Side-chain replacements in an antibody Fv against ferrous iron transport protein A

The target was ferrous iron transport protein A from Gammaproteobacteria, and the binder was an antibody Fv.

Target sequence: MTISFCSLKPGESAQLVEYRDVPHDYQQHLESMGLTVGTWFCVERIAPLGDPMQIRLRGFSLGLRKQEASGLRVIKR

Starting Fv: VH: QVQLKESGPDLVQPSQTLSLTCTVSGFSVTSYGVHWVRQPPGKGLEWVGTLESGGKTNYNSALKSRLSISRDTSKNQVFLKLSSLETEDTAMYYCTRRPVWQNSENGVSYWGQGTSVTVSS VL: DIQMTQTTSSLSASLGDRVTFSCRASQDVEDELNWYQQKPDGTVKLLIFYTSNLASGVPSRFSGSGSGTDYSLTIANLEQEDFATYFCQQAVNLPYTFGSGTKLEIK

Here is the predicted structure of the unmutated complex.
Amino acid sequence: MTISFCSLKPGESAQLVEYRDVPHDYQQHLESMGLTVGTWFCVERIAPLGDPMQIRLRGFSLGLRKQEASGLRVIKR
Amino acid sequence: QVQLKESGPDLVQPSQTLSLTCTVSGFSVTSYGVHWVRQPPGKGLEWVGTLESGGKTNYNSALKSRLSISRDTSKNQVFLKLSSLETEDTAMYYCTRRPVWQNSENGVSYWGQGTSVTVSS
Amino acid sequence: DIQMTQTTSSLSASLGDRVTFSCRASQDVEDELNWYQQKPDGTVKLLIFYTSNLASGVPSRFSGSGSGTDYSLTIANLEQEDFATYFCQQAVNLPYTFGSGTKLEIK
Repeated sequence: MTISFCSLKPGESAQLVEYRDVPHDYQQHLESMGLTVGTWFCVERIAPLGDPMQIRLRGFSLGLRKQEASGLRVIKR
Repeated sequence: QVQLKESGPDLVQPSQTLSLTCTVSGFSVTSYGVHWVRQPPGKGLEWVGTLESGGKTNYNSALKSRLSISRDTSKNQVFLKLSSLETEDTAMYYCTRRPVWQNSENGVSYWGQGTSVTVSS
Repeated sequence: DIQMTQTTSSLSASLGDRVTFSCRASQDVEDELNWYQQKPDGTVKLLIFYTSNLASGVPSRFSGSGSGTDYSLTIANLEQEDFATYFCQQAVNLPYTFGSGTKLEIK
């Protein structure tokens, strides 16, 4: 079942399945960082106000702001 | 400056096909998705569908069987076709670029002025 | 489909007042909740995105709050230009549904 990236909690792992209605430049930026469709990642932490979300993929950490990542659709492990 | 402008016929008959054009300037329709939203007279806004920057379409399920959204990237235009028109399709039709807050845009959103379509015999 | 309910169809208020608009979703919309202003001439603009973030150029007298299924828009110190219709919209699941709107009228 696909859910929003923004609904993930610390410690959860998920796979990116779709960039939905995301600006082309932002999608290209994340793809250049290794976050492509099919990529597995884990949520490391979420800041106290719920933003940003820090994820781990391909051996490094990436911080995403919730509102910027709202179009990322995922499947939770 | 970013502008979206809707154009098309203002009066059409039931059973015909509505064809609307959204002419976009100030950004490429391949860089940002374009949404269609409509508002029947005296009623609320209804999301119709979207054409994403990569060319994928998403349609409101209530309209999906009659709806087609496409684009001409060389003219930077997005098209709405709604077939088998009914009087309930009478509405103001808007094209819009949804709120964008990526890349430091801080929730920028653009709406066209809207175009009025009446479906009547 | 997610239903967005704005039970109040109109509100009356005076210049300088503080008003609050309510919006309820039929299921959790994960804070992906926007607010729009529609002027009488039909022009629409975004006010609040992702529950509480002010859109570019929107005065600070506007604010948004909420979570889960319950969301609010507040306008402090009402000005003449604020008398319009306000719509909420969820952006979590297709179709991206709107509330029916609440018209703010001058008392």

The site comprised a stretch from Glu18 to Tyr26, a helical patch from Lys66 to Glu68, nearby Ser70 and Arg73, and N-terminal Ser4, Cys6 and Ser7. Antibody residues are marked VH or VL and numbered sequentially along each chain; unmarked residues belong to the target. All structures and binding effects were predicted by computer, and none was measured. Each mutant was compared with the parent sequence, meaning the best design up to that point.

1. Replacing VL Tyr50 with Ala weakened predicted binding greatly. The CDR-L2 tyrosine had rested against Lys66 and Gln67, and the mutant could not be placed reliably on the target. A methyl group was probably too small to cover this patch.

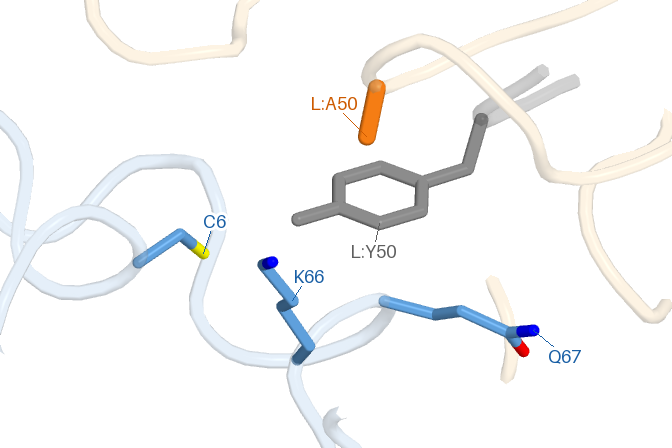
VL Tyr50 to Ala beside Cys6, Lys66 and Gln67, with the old side chain gray, the new one orange and target residues blue. The close-ups each come from a single predicted structure, whose polar contacts are dashed; the description keeps to bonds found in a majority of the models.

2. With VL Glu30 changed to Asn, predicted affinity rose. This CDR-L1 position kept its contact with Ser7 and gained a hydrogen bond to the Cys6 backbone. An amide can donate hydrogen bonds whereas a carboxylate cannot, which may explain the gain. This mutant became the parent sequence.

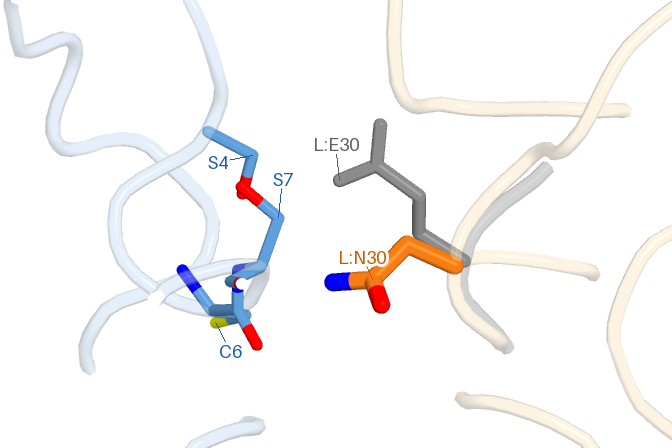
VL Glu30 to Asn, with Ser4, Cys6 and Ser7.

3. VH Thr30 to Trp made the Fv much less likely to bind, by the model. Threonine in CDR-H1 had only grazed His24. Tryptophan lay against it, but the Fv moved, and VH His35 and VH Glu52 lost packing with Asp21. The bulky ring apparently disturbed the fit elsewhere.

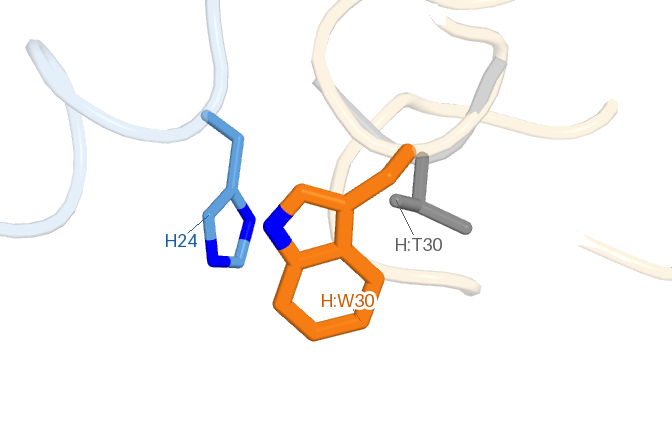
VH Thr30 to Trp, with His24.

4. Predicted affinity fell sharply when VL Leu94 became Glu and VL Tyr96 became His. In CDR-L3, position 94 traded packing against Arg20 for a salt bridge, while position 96 lost its faint contact with the same arginine. Pairing the charges evidently did not suffice, although either replacement could have caused the loss.

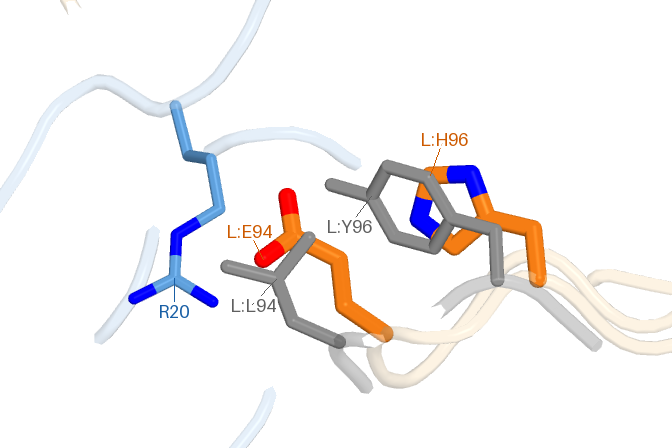
VL Leu94 to Glu and VL Tyr96 to His, with Arg20.

5. Combining VH Glu52 to Asp with VL Tyr96 to Phe reduced predicted binding. The CDR-H2 glutamate, despite lying near the like-charged Glu18, had touched Arg20 and Asp21 and hydrogen-bonded to the Asp21 backbone. The shorter aspartate kept only the packing with Asp21, while VL position 96 still brushed Arg20. Lost reach was a plausible but untested cause.

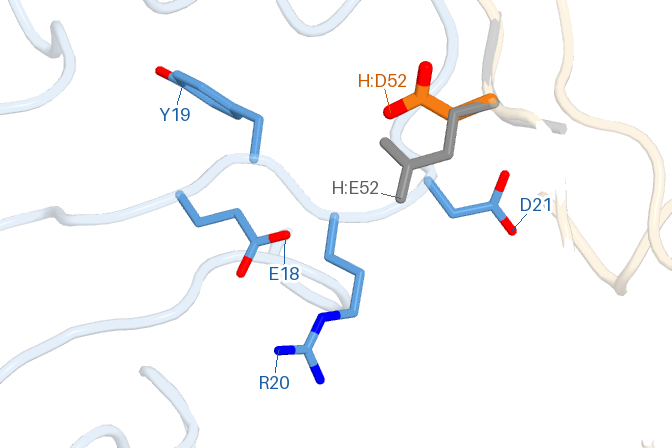
VH Glu52 to Asp, with Glu18, Tyr19, Arg20 and Asp21.

6. VH Arg98 to Leu gave far weaker predicted binding. The CDR-H3 arginine had formed a salt bridge with Asp21, whereas leucine made no lasting contact. The Fv shifted and lost contacts with Pro23 and His24, suggesting that the long, polar arginine helped hold it in register.

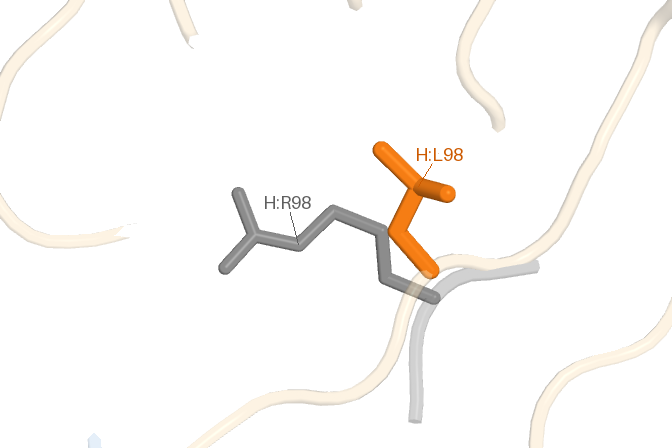
VH Arg98 to Leu, with the earlier Fv laid onto the new pose and no target residue near enough to show.

7. Three replacements, VH Thr30 to Lys, VH Tyr32 to Phe and VH Ser53 to Ile, lowered predicted affinity greatly. The original residues had bordered Val22, Pro23 and His24, with the tyrosine lying against Pro23. No dependable complex emerged, so contacts could not identify the cause.

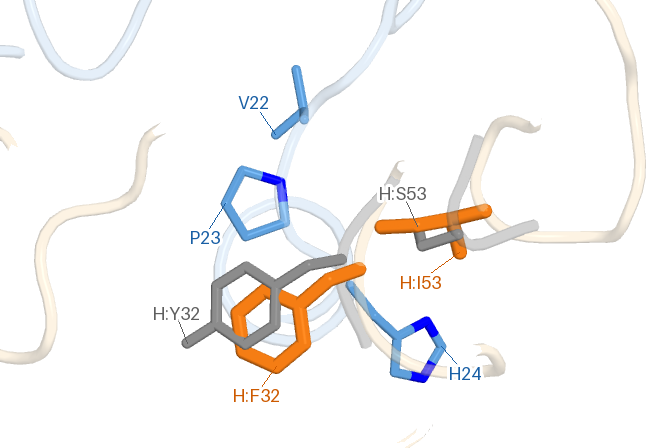
VH Ser53 to Ile and VH Tyr32 to Phe, overlaid on the parent's pose, with Val22, Pro23 and His24.

8. After VH Trp101 to Phe, predicted binding was essentially unchanged. The smaller CDR-H3 ring still touched Gln67 but gave up Glu68 and a hydrogen bond to the Gln67 backbone. VH Gln102 also lost contacts with Pro23 and Glu68. These interactions seemed dispensable, but the parent sequence was retained.

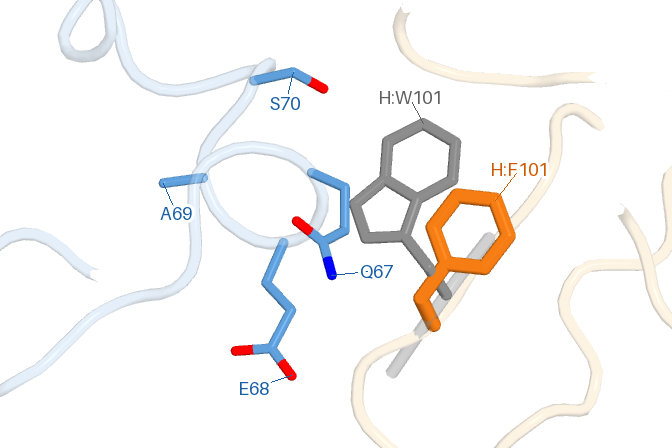
VH Trp101 to Phe, with Gln67, Glu68, Ala69 and Ser70.

9. The mutant carrying VH His35 to Leu and VL Tyr96 to Ile was less likely to bind, by the model. The CDR-H1 histidine's hydrogen bond to Asp21, which leucine cannot make, disappeared along with the tyrosine's light touch on Arg20. The Fv moved, and VH Gly33 and VH Ser53 bonded to Asp21 instead, apparently without making up for contacts lost at Pro23 and His24.

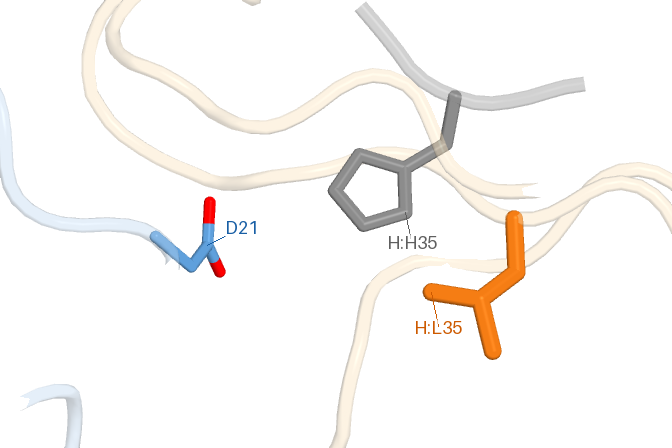
VH His35 to Leu, with Asp21.

10. VH Ser31 to Gln, together with VL Tyr50 to Phe, strengthened predicted binding. Glutamine in CDR-H1 preserved the backbone hydrogen bond with His24, and its longer side chain reached Asp25, bonding to both backbone and side chain. Phenylalanine kept the ring's contacts with Cys6, Lys66 and Gln67 and added Ser70. Either could have contributed, and both entered the parent sequence.

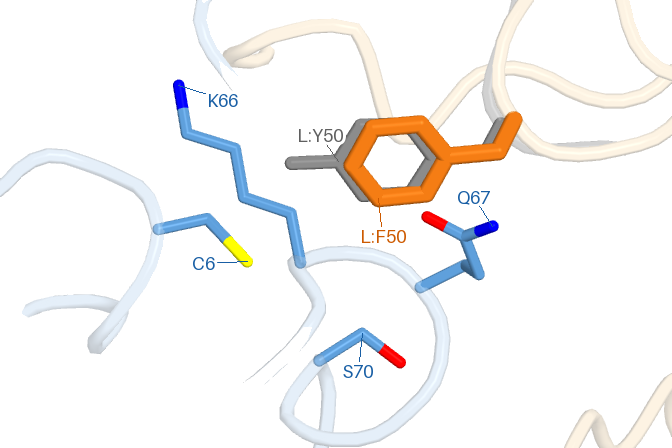
VL Tyr50 to Phe, with Cys6, Lys66, Gln67 and Ser70.

11. Changing VH Tyr32 to Leu left predicted affinity about level. Leucine lay against Pro23 as tyrosine had, suggesting that this contact did not require an aromatic ring. VH Arg98 gained a hydrogen bond to the Asp21 backbone, while VH Gln31 lost its hold on Asp25. The replacement was not kept.

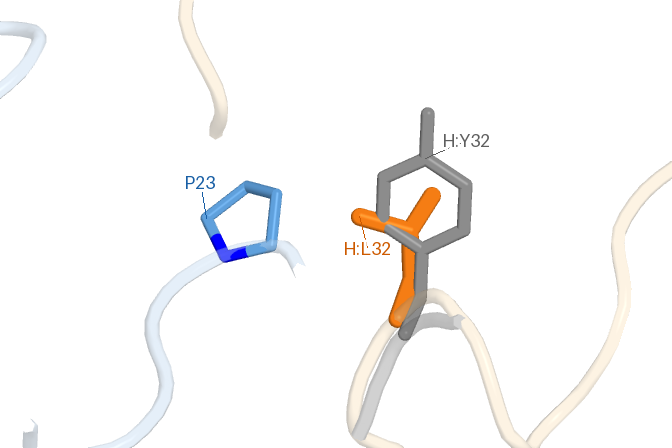
VH Tyr32 to Leu, with Pro23.

12. With VH Glu52 to Tyr and VL Glu32 to Arg, predicted binding was greatly reduced. The VH glutamate had engaged Arg20 and Asp21, while the VL glutamate, in CDR-L1, had hydrogen-bonded to Ser4 and touched Ser70. Both new side chains were larger and neither was acidic, but the mutant's position was too uncertain to show which mattered.

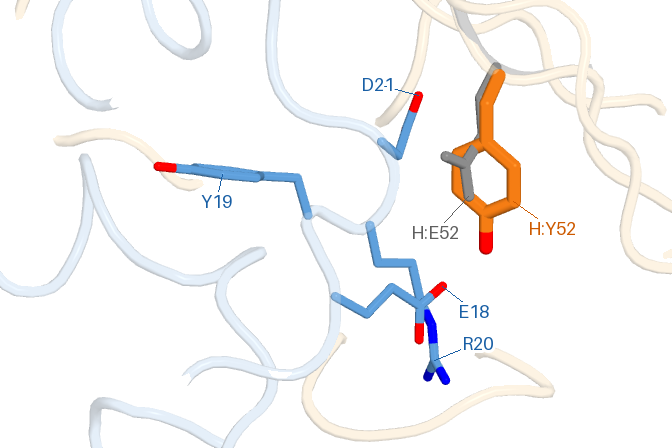
VH Glu52 to Tyr, superimposed on the parent's pose, with Glu18, Tyr19, Arg20 and Asp21.

13. Predicted affinity rose when CDR-H3 received VH Val100 to Phe, VH Trp101 to Gln and VH Asn103 to Gly. Valine had touched only Pro23; phenylalanine spanned Pro23, Tyr26 and Glu68, and its backbone bonded to Gln67. The new glutamine hydrogen-bonded to Glu68 in place of tryptophan's packing, and position 103 remained out of contact. VH Arg98 exchanged its salt bridge for hydrogen bonds to the Asp21 and Gln67 backbones. The broader aromatic contact may have helped, though no replacement was isolated. All three were carried forward.

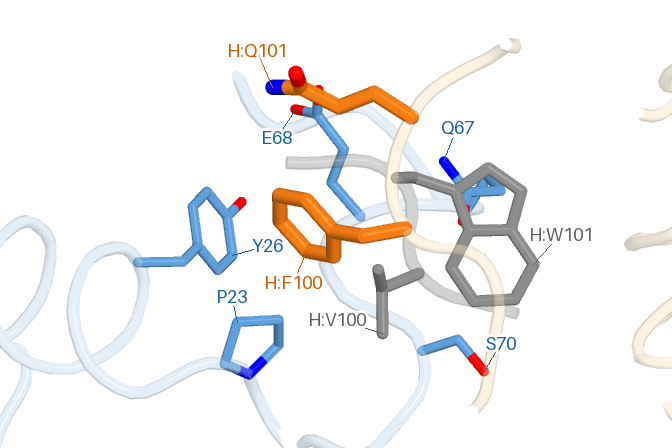
VH Val100 to Phe and VH Trp101 to Gln, with Pro23, Tyr26, Gln67, Glu68 and Ser70.

14. VH Gln31 to Ser, VH Glu52 to Phe and VH Lys56 to Asn together weakened predicted binding. Serine no longer reached Asp25. Phenylalanine still touched Arg20 and Asp21 but lost the backbone hydrogen bond, and removing the CDR-H2 lysine broke a salt bridge with Glu18. These polar contacts probably outweighed any relief from removing an acid near Glu18.

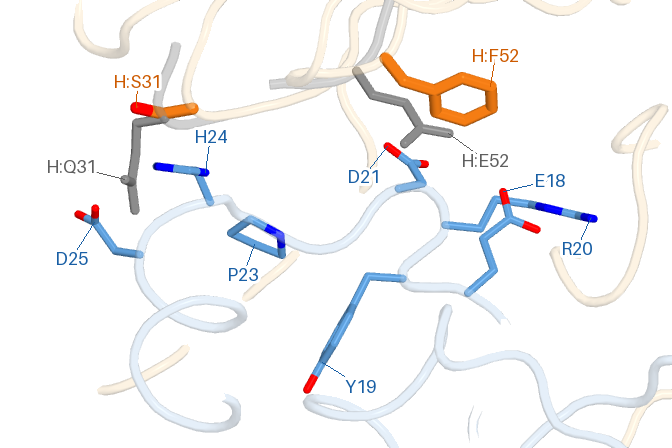
VH Glu52 to Phe and VH Gln31 to Ser, with Glu18 through Asp21 and Pro23 through Asp25.

15. For VH Thr30 to Val, VH Tyr32 to Pro and VL Asn93 to Ala, predicted affinity fell steeply. Valine remained marginal and proline still met Pro23, but VH Gln31 lost its backbone bond with His24, perhaps because proline constrained the loop. Alanine in CDR-L3 also gave up asparagine's hydrogen bond to Arg73.

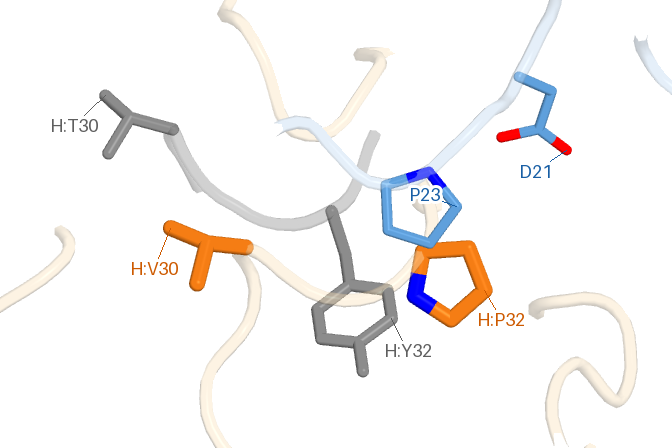
VH Tyr32 to Pro and VH Thr30 to Val, with Asp21 and Pro23.

16. Introducing VH Gln31 to His, VL Phe50 to Tyr and VL Val92 to Tyr reduced predicted binding. Histidine touched His24 but not Asp25, and VL Tyr50 lost contact with Cys6. VL Tyr92 kept a backbone bond to Arg73 and reached Ser4, while VH Arg98 swapped its bonds to the Asp21 and Gln67 backbones for the salt bridge. The losses apparently outweighed the gains.

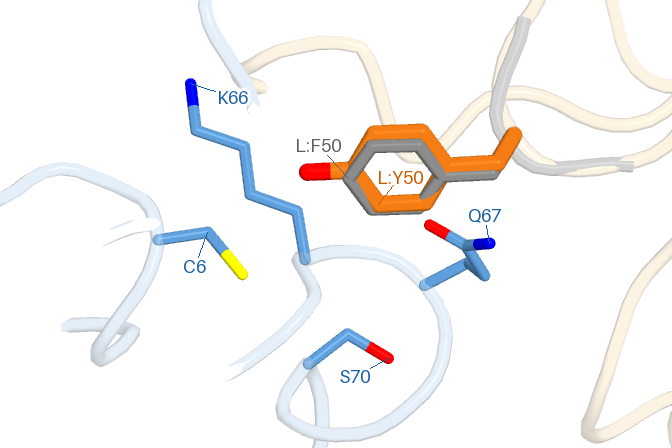
VL Phe50 to Tyr, with Cys6, Lys66, Gln67 and Ser70.

Mutant 13 was the best design overall, with a confidently modelled interface and far stronger predicted binding than the starting Fv. It carried VH Gln31, Phe100, Gln101 and Gly103, and VL Asn30 and Phe50.

Final Fv: VH: QVQLKESGPDLVQPSQTLSLTCTVSGFSVTQYGVHWVRQPPGKGLEWVGTLESGGKTNYNSALKSRLSISRDTSKNQVFLKLSSLETEDTAMYYCTRRPFQQGSENGVSYWGQGTSVTVSS VL: DIQMTQTTSSLSASLGDRVTFSCRASQDVNDELNWYQQKPDGTVKLLIFFTSNLASGVPSRFSGSGSGTDYSLTIANLEQEDFATYFCQQAVNLPYTFGSGTKLEIK

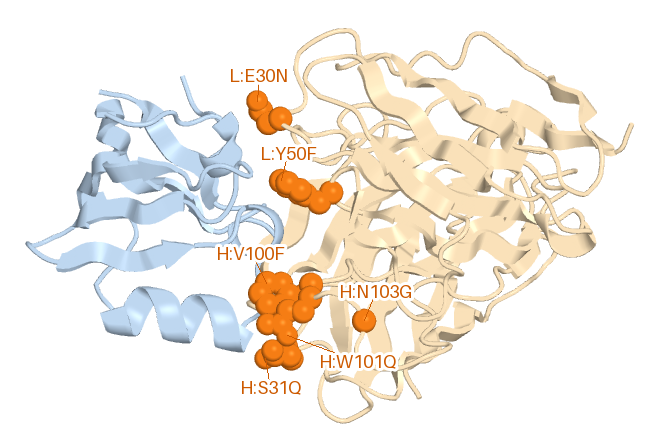
The final complex, with the target pale blue, the Fv pale orange and side chains differing from the start as orange spheres.

The predictions favored polar partners around Asp21, above all VH Arg98, supported by VH His35 and VH Glu52. They also favored an aromatic ring at VL 50 against Lys66 and Gln67, and Asn over Glu at VL 30 beside Cys6 and Ser7. With evidence only from combined replacements, they favored VH Phe100 across Pro23 and Tyr26, glutamines at VH 31 and VH 101 toward Asp25 and Glu68, and retention of VH Lys56, VL Glu32, VL Asn93 and VL Leu94. VH 32 tolerated Tyr or Leu against Pro23. The clearest things to avoid were Ala at VL 50, Leu at VH 98 and Trp at VH 30, while every mutant that altered VH Glu52 or VL Tyr96 alongside other residues also had weaker predicted binding.